Mutating a nanobody against a Thermotogae cytoplasmic protein

The target was a cytoplasmic protein from Thermotogae: MERVIVTIEASMEGTVDNFLLMRHRDVEYLKEALVTDDFERMMEIVKNLNNEGRCCGFDFIASIGTKLFAAASEKNKLAAEICVDLFSWYMTRIRTEVFGE

The starting nanobody, numbered sequentially along its chain, was: QVQLVETGGGLVQTGGSLRLSCKASGRTSSIVTVGWFRQAPGKERDFVAKIIPLLERKTYADSVKGRFTISRDNASNMVYLLMNNLKPEDTAVYYCAATVGNFPRGTRPSEYDYWGQGTQVTVSS

Modelled complex:
Amino acid sequence: MERVIVTIEASMEGTVDNFLLMRHRDVEYLKEALVTDDFERMMEIVKNLNNEGRCCGFDFIASIGTKLFAAASEKNKLAAEICVDLFSWYMTRIRTEVFGE
Amino acid sequence: QVQLVETGGGLVQTGGSLRLSCKASGRTSSIVTVGWFRQAPGKERDFVAKIIPLLERKTYADSVKGRFTISRDNASNMVYLLMNNLKPEDTAVYYCAATVGNFPRGTRPSEYDYWGQGTQVTVSS
Repeated sequence: MERVIVTIEASMEGTVDNFLLMRHRDVEYLKEALVTDDFERMMEIVKNLNNEGRCCGFDFIASIGTKLFAAASEKNKLAAEICVDLFSWYMTRIRTEVFGE
Repeated sequence: QVQLVETGGGLVQTGGSLRLSCKASGRTSSIVTVGWFRQAPGKERDFVAKIIPLLERKTYADSVKGRFTISRDNASNMVYLLMNNLKPEDTAVYYCAATVGNFPRGTRPSEYDYWGQGTQVTVSS
């Protein structure tokens, strides 16, 4: 399996691990929201993801958050499904490595 | 709601290798961290290694770095501890432990919610 490798500073390890674990839960909740057409819940889940992704060094996740929020606000299910699929795919590929360890 | 069973312990010569296995069953989707601990007679239960499976984040006690490797088999809900270059001071009962919830846990036994029964590892000189 090809991985997306992100190198992080040792001091950031806990913050990044917490961030990524929350994103794994977000993907699961987004999949549930897609099944029930709960666009309001999708927006709530990702409303801060752009800022949080950029602050933690995950620009791709931030971009997904922006696009998914827009799709959900328009009740565009096809666009939302594409965004959730991409988010899910990306989360299965991320591997973080602590610099100097 | 989570059950853990260790296997793979036994008697081995100094310099030898063993692989311990931890099989999780029950509500395994709630597991956030899996850890290995060991307890020698008369001592406290000490941290050996942990993995956060979703992140593949691995952490080792200084005393085992470079000799022990923790890994996970996604398909079987198995966590392994490969122990190479074993020494008499590695002799202990080895325990598999797991945490559930939203956040990973550290290296203290009190932070772990579920425990296996333990498997004896004896390293002879």

All structures and effects described here came from computation, and none was measured by experiment.

The first step put phenylalanine in place of both Leu54 and Leu55 in the nanobody's CDR2 loop, and glycine in place of Asn102 in CDR3. The result was a much poorer predicted binder. Leu54 had rested on the target's helical residues Leu21 and His24, Leu55 on its Asp17, Leu20 and Leu21, and Asn102 had hydrogen-bonded to its Arg25. The variant could not be placed reliably, so the loss could not be traced to any one mutation.

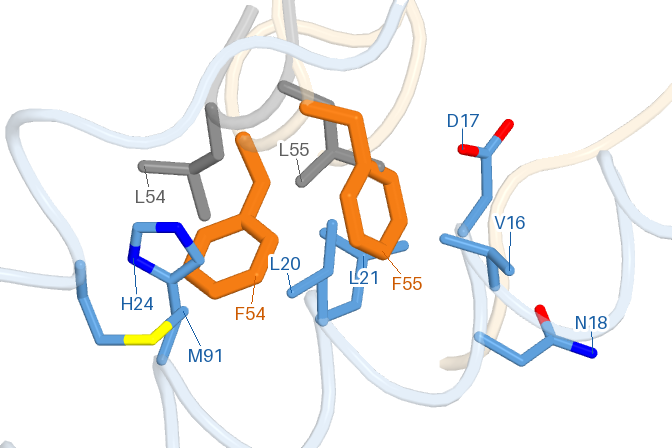
Phenylalanine in place of Leu54 and Leu55, overlaid on the earlier pose near target Asp17, Leu20, Leu21 and His24, with old side chains gray, new ones orange and target residues blue. In every panel, a dashed line is a polar contact in that particular model; the text goes by what most predictions agree on, which may be fewer bonds.

The second step, again from the starting sequence, tried threonine in place of Leu54. By the model, this variant was less likely to bind. No dependable pose emerged, but threonine is shorter and more polar than leucine and probably covered target Leu21 and His24 less well.

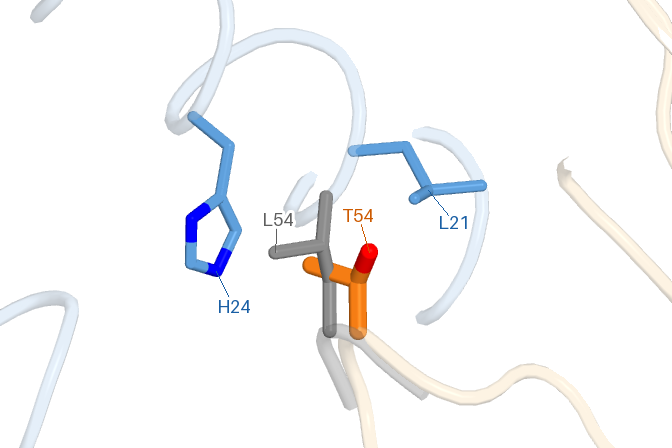
Threonine in place of Leu54, with target Leu21 and His24.

With glycine in place of Leu54, the nanobody became a far poorer predicted binder. Its position on the target was again uncertain. Glycine offers no side chain to lay against target Leu21 and His24, and it also loosens the backbone, so both packing and loop shape may have suffered.

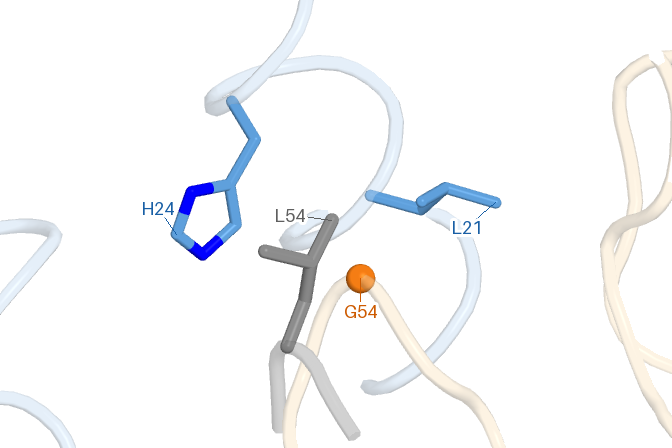
Glycine in place of Leu54, with target Leu21 and His24.

Arginine in place of Thr59, in CDR2, gave a much better predicted binder. The threonine had made no lasting contact with the target, whereas the arginine formed a salt bridge with target Glu13. Its long, positively charged side chain apparently reached an acidic group that threonine could not. This variant became the working design.

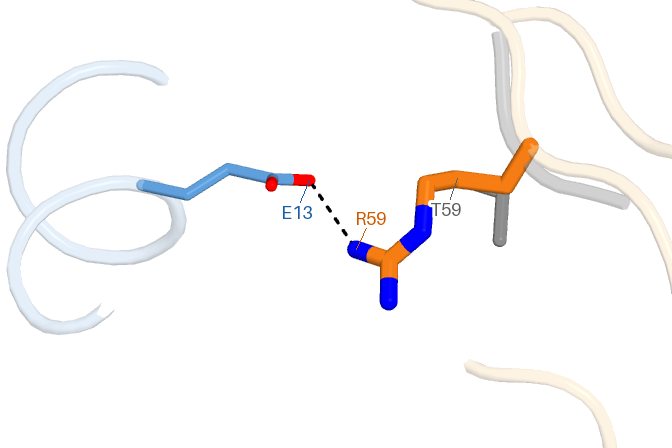
Arginine in place of Thr59, with target Glu13.

The fifth step combined isoleucine in place of Leu54, valine in place of Leu55 and histidine in place of Phe103. The model judged this variant far less likely to bind than the working design. Ile54 still met target Leu21 and His24, and His103 kept the contact with target Asn18 while adding a hydrogen bond to it. The shorter Val55 touched target Asp17 and Leu20 but no longer Leu21. That gap was a plausible cause, although the mutations were not tested separately.

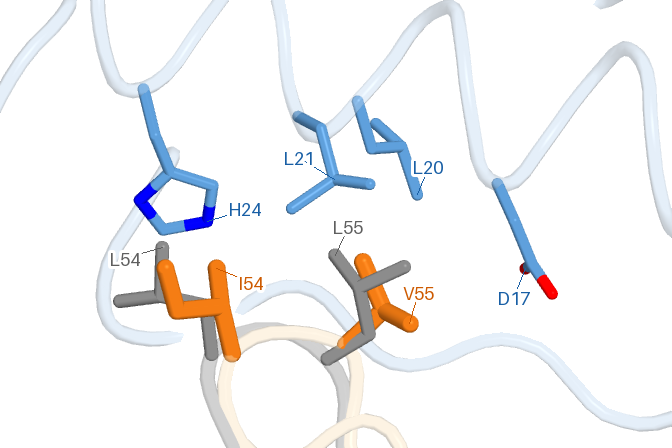
Valine in place of Leu55 and isoleucine in place of Leu54, with target Asp17, Leu20, Leu21 and His24.

Phenylalanine in place of Leu55 was then tried alone, and it made a much poorer predicted binder. Leucine had fitted against target Asp17, Leu20 and Leu21, but the variant had no trustworthy pose. Since both side chains are hydrophobic, the likely difficulty was the size or flat shape of the ring.

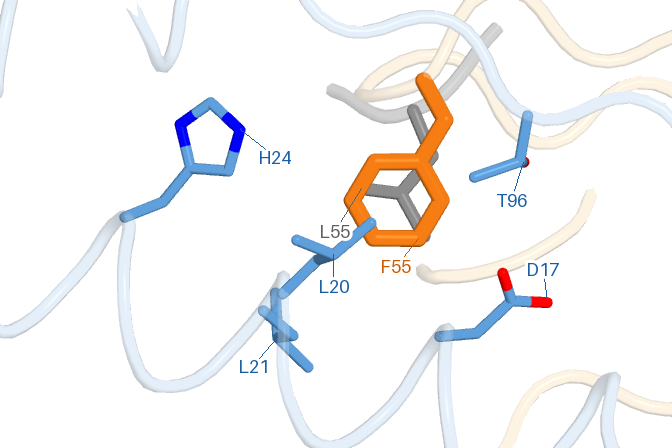
Phenylalanine in place of Leu55, with target Asp17, Leu20, Leu21 and His24.

Glutamate in place of Asn102 left the nanobody about as likely to bind, by the model. A salt bridge to target Arg25 replaced the asparagine's hydrogen bond and packing with the same residue. Charged groups are costly to draw out of water, which may explain why the exchange brought no clear gain. The working design kept its asparagine.

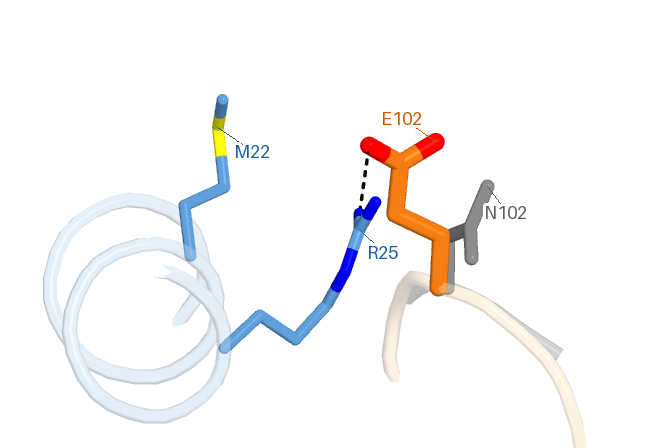
Glutamate in place of Asn102, with target Met22 and Arg25.

The eighth step introduced isoleucine in place of Leu55, glutamate in place of Asn102 and aspartate in place of Pro104. Together they yielded a better predicted binder, and all three joined Arg59 in the working design. Ile55 lay against target Asp17, Leu20 and Leu21, as leucine had, while Glu102 only grazed target Leu21 and Arg25. Asp104 exchanged the proline's contact with target Leu21 for a backbone hydrogen bond to target Asn18. Elsewhere, the nanobody's Val32 came to rest on Leu21, and its Arg57 lost a salt bridge to target Glu13. This step alone could not show which mutation helped.

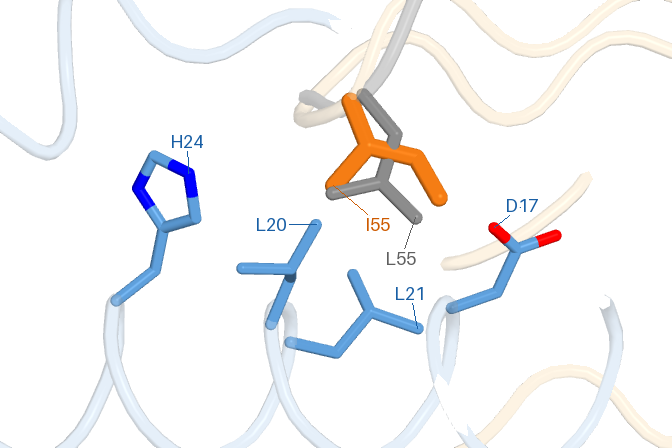
Isoleucine in place of Leu55, with target Asp17, Leu20, Leu21 and His24.

Next came tryptophan in place of Glu56, isoleucine in place of Thr99 and leucine in place of Phe103. By the model, the variant was more likely to bind, and it became the working design. Position 56 gave up a salt bridge with target Arg3 and instead lay against target Thr92 and Arg95, where a broad ring could plausibly cover more surface. Position 99 made no consistent contact before or after, and Leu103 kept target Asn18 but lost Met22. Salt bridges formed from the nanobody's Arg57 to target Glu13 and from its Glu102 to target Arg25, while its Gly101 lost a backbone hydrogen bond to Arg25. The gain could be credited only to the set.

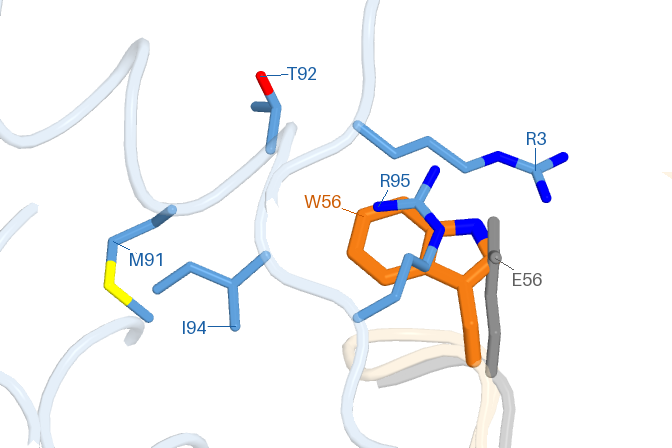
Tryptophan in place of Glu56, with target Arg3, Thr92 and Arg95.

The tenth step put glutamate in place of Trp56, threonine in place of Arg59 and proline in place of Asp104. This return to three starting residues produced a far poorer predicted binder. Glu56 formed salt bridges with target Arg3 and Arg95, Pro104 again touched target Leu21, and Gly101 recovered its backbone bond to target Arg25. Lost were the tryptophan's packing, the bond from position 104 to target Asn18, and the salt bridges of Arg59 and Glu102. Given the fourth step, removing Arg59 probably explained part of the decline.

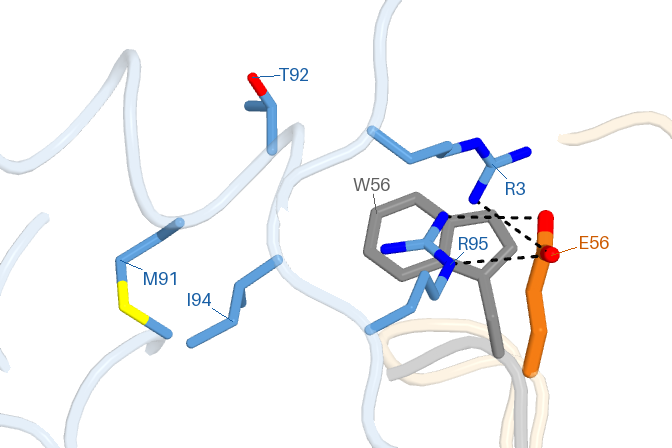
Glutamate in place of Trp56, with target Arg3, Thr92 and Arg95.

Aspartate in place of Leu54, threonine in place of Ile55 and isoleucine in place of Arg57 made the nanobody much less likely to bind, by the model. Asp54 scarcely reached target Leu21 and His24, and Thr55 touched that pair while losing Asp17 and Leu20. Arg57 had formed salt bridges with target Glu13 and Asp17 and hydrogen bonds with target Thr96, but Ile57 merely leaned on Asp17. The nanobody's Trp56 shifted from target Thr92 toward Leu20 and Ile94, and its Val32 and Glu102 lost packing contacts. The chemistry appeared mismatched in both directions, with polar groups facing a hydrophobic patch and a hydrocarbon facing acids.

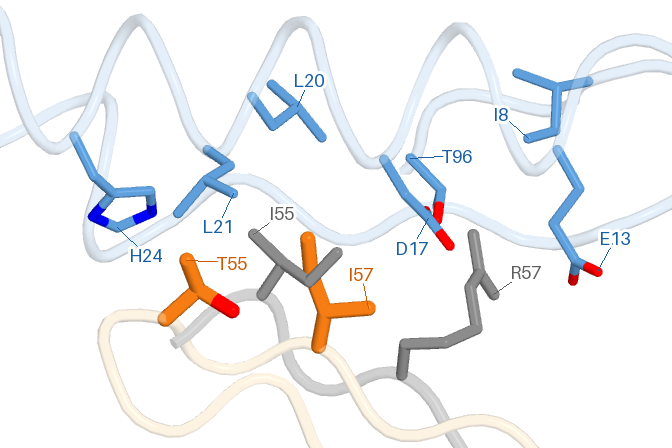
Isoleucine in place of Arg57 and threonine in place of Ile55, with target Glu13, Asp17, Leu20, Leu21, His24 and Thr96.

The twelfth step tested lysine in place of Ile55, glycine in place of Arg57 and isoleucine in place of Leu103. A much poorer predicted binder resulted. Its pose was too uncertain to read new contacts from. Lysine would have brought a charge beside target Leu20 and Leu21, and glycine could supply none of the arginine's side-chain bonds, so either might have been responsible.

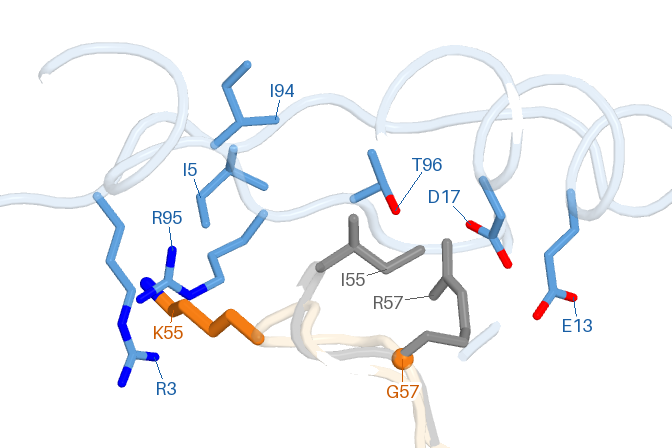
Glycine in place of Arg57 and lysine in place of Ile55, overlaid on the earlier pose near target Glu13, Asp17 and Thr96.

Leucine in place of Ile55, as a single mutation, gave a poorer predicted binder. Both isomers touched target Asp17, Leu20 and Leu21, but their neighbors in the loop behaved differently. With leucine, Leu54 lost its backbone hydrogen bond to target His24, Trp56 lost contact with target Thr92, and Arg57 lost its bond to the backbone of target Thr96. Isoleucine branches closer to the main chain and may have held the loop in a shape that better suited those neighbors.

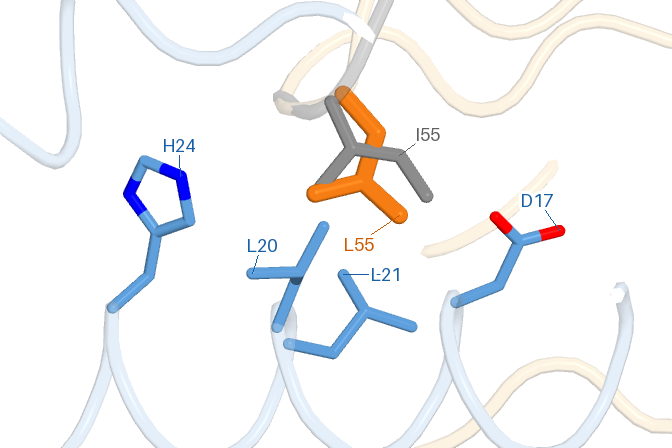
Leucine in place of Ile55, with target Asp17, Leu20, Leu21 and His24.

The fourteenth step brought threonine in place of Arg59, tyrosine in place of Glu102 and proline in place of Asp104. In the model, binding became far less likely. Thr59 only brushed target Glu13. Tyr102 lay against target Leu21 and Arg25 but lacked the glutamate's salt bridge to Arg25 and hydrogen bond to target Tyr29. Pro104 touched target Asn18 without the former backbone bond, and the nanobody's Leu103 lost its contact there. The new packing seemingly did not repay the lost polar interactions.

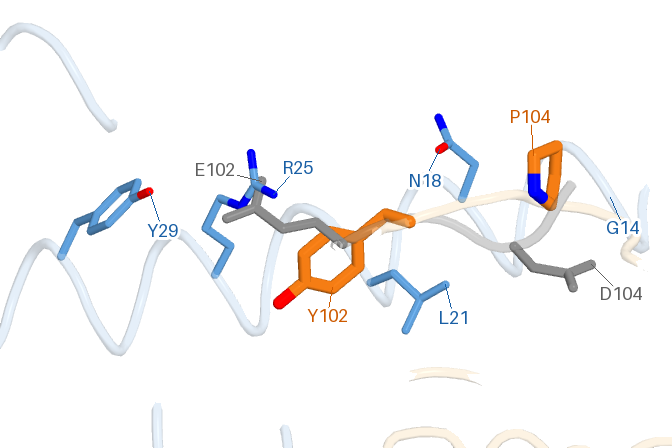
Tyrosine in place of Glu102 and proline in place of Asp104, with target Asn18, Leu21, Arg25 and Tyr29.

A variant with leucine in place of Ile52, serine in place of Leu54 and methionine in place of Leu103 was a much poorer predicted binder. Position 52 moved from target Leu21 to Asp17, and Ser54 kept the backbone bond to target His24 but none of the leucine's packing. Met103 still met target Asn18. The nanobody's Trp56 gained contact with His24, while its Glu102 lost the salt bridge to target Arg25. Reduced cover over Leu21 was a reasonable explanation, in keeping with the other small residues tried at position 54.

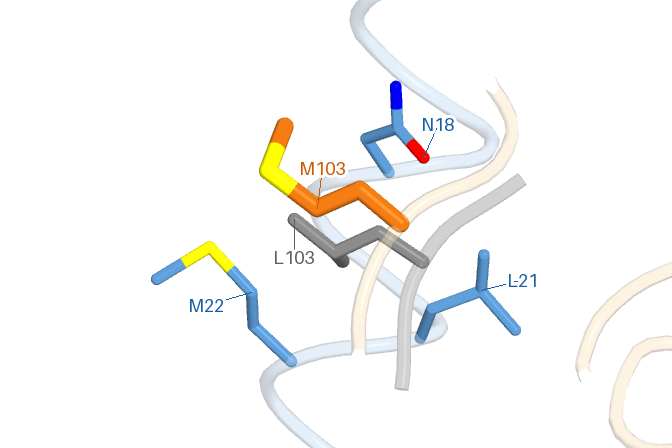
Methionine in place of Leu103, with target Asn18, Leu21 and Met22.

The sixteenth step set methionine in place of Ile55, glutamine in place of Trp56 and tryptophan in place of Glu102. The model rated this nanobody less likely to bind. Met55 kept the isoleucine's partners, Gln56 retained target Arg95 but not Thr92, and Trp102 lay along target His24, Arg25 and Glu28 without the glutamate's polar bonds. The nanobody's Leu54 lost its backbone bond to His24, and its Arg57 lost the salt bridge to target Glu13 and packing against Asp17. The cost may therefore have been spread across both loops.

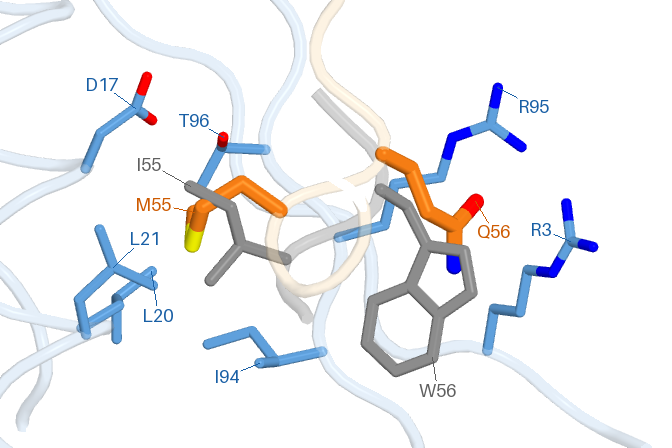
Methionine in place of Ile55 and glutamine in place of Trp56, with target Asp17, Leu20, Leu21 and Arg95.

Leucine in place of Arg57 made a far poorer predicted binder, and the variant could not be positioned with confidence. Leucine can neither pair with the charges of target Glu13 and Asp17 nor donate side-chain hydrogen bonds to target Thr96. With no other mutation present, this was the clearest sign that the arginine's polar network mattered.

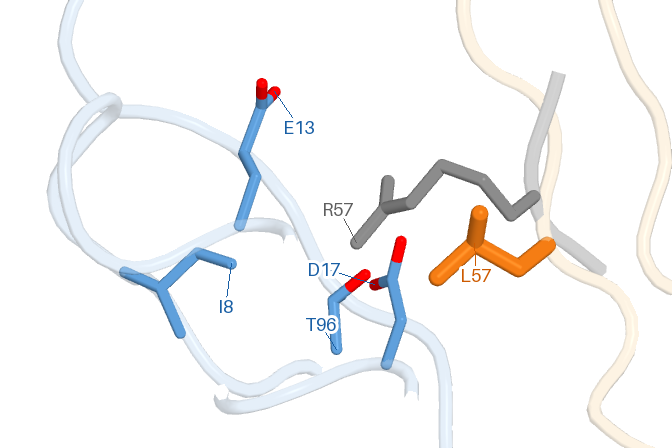
Leucine in place of Arg57, with target Ile8, Glu13, Asp17 and Thr96.

The best design overall was the working design from the ninth step, a much better predicted binder than the start, with a confidently modelled interface. It carried the new residues Ile55, Trp56, Arg59, Ile99, Glu102, Leu103 and Asp104 in this sequence: QVQLVETGGGLVQTGGSLRLSCKASGRTSSIVTVGWFRQAPGKERDFVAKIIPLIWRKRYADSVKGRFTISRDNASNMVYLLMNNLKPEDTAVYYCAAIVGELDRGTRPSEYDYWGQGTQVTVSS

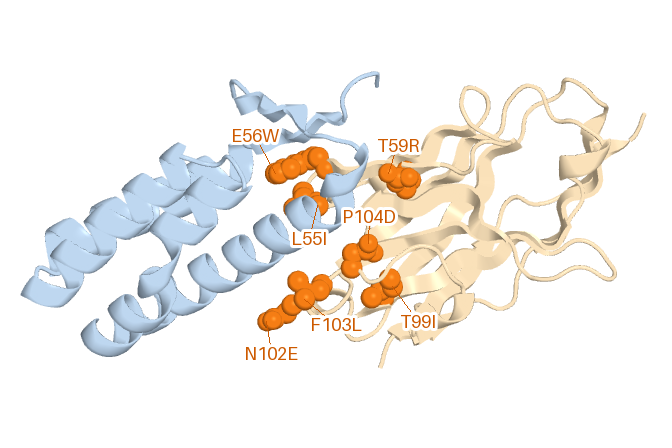
The whole final complex, with the target pale blue, the nanobody pale orange and the side chains that differ from the start as orange spheres.

The predictions favored a binder that covered the target's helical patch around Leu21 with well-fitted aliphatic side chains: isoleucine at 52, leucine at 54 and isoleucine in preference to leucine at 55, with Val32 alongside. Next to that patch they favored positive charge, with the binder's Arg57 engaging target Glu13, Asp17 and Thr96, and its Arg59 also pairing with Glu13. Support was less direct for Trp56 against target Thr92 and Arg95, Glu102 at target Arg25 and Tyr29, and Leu103 and Asp104 at target Asn18, because these were adopted only in combinations. The clearest things to avoid were a small or polar residue at 54, phenylalanine at 55 and the loss of either arginine. Valine, threonine and lysine at 55 were also suspect, although each was tried only alongside other mutations.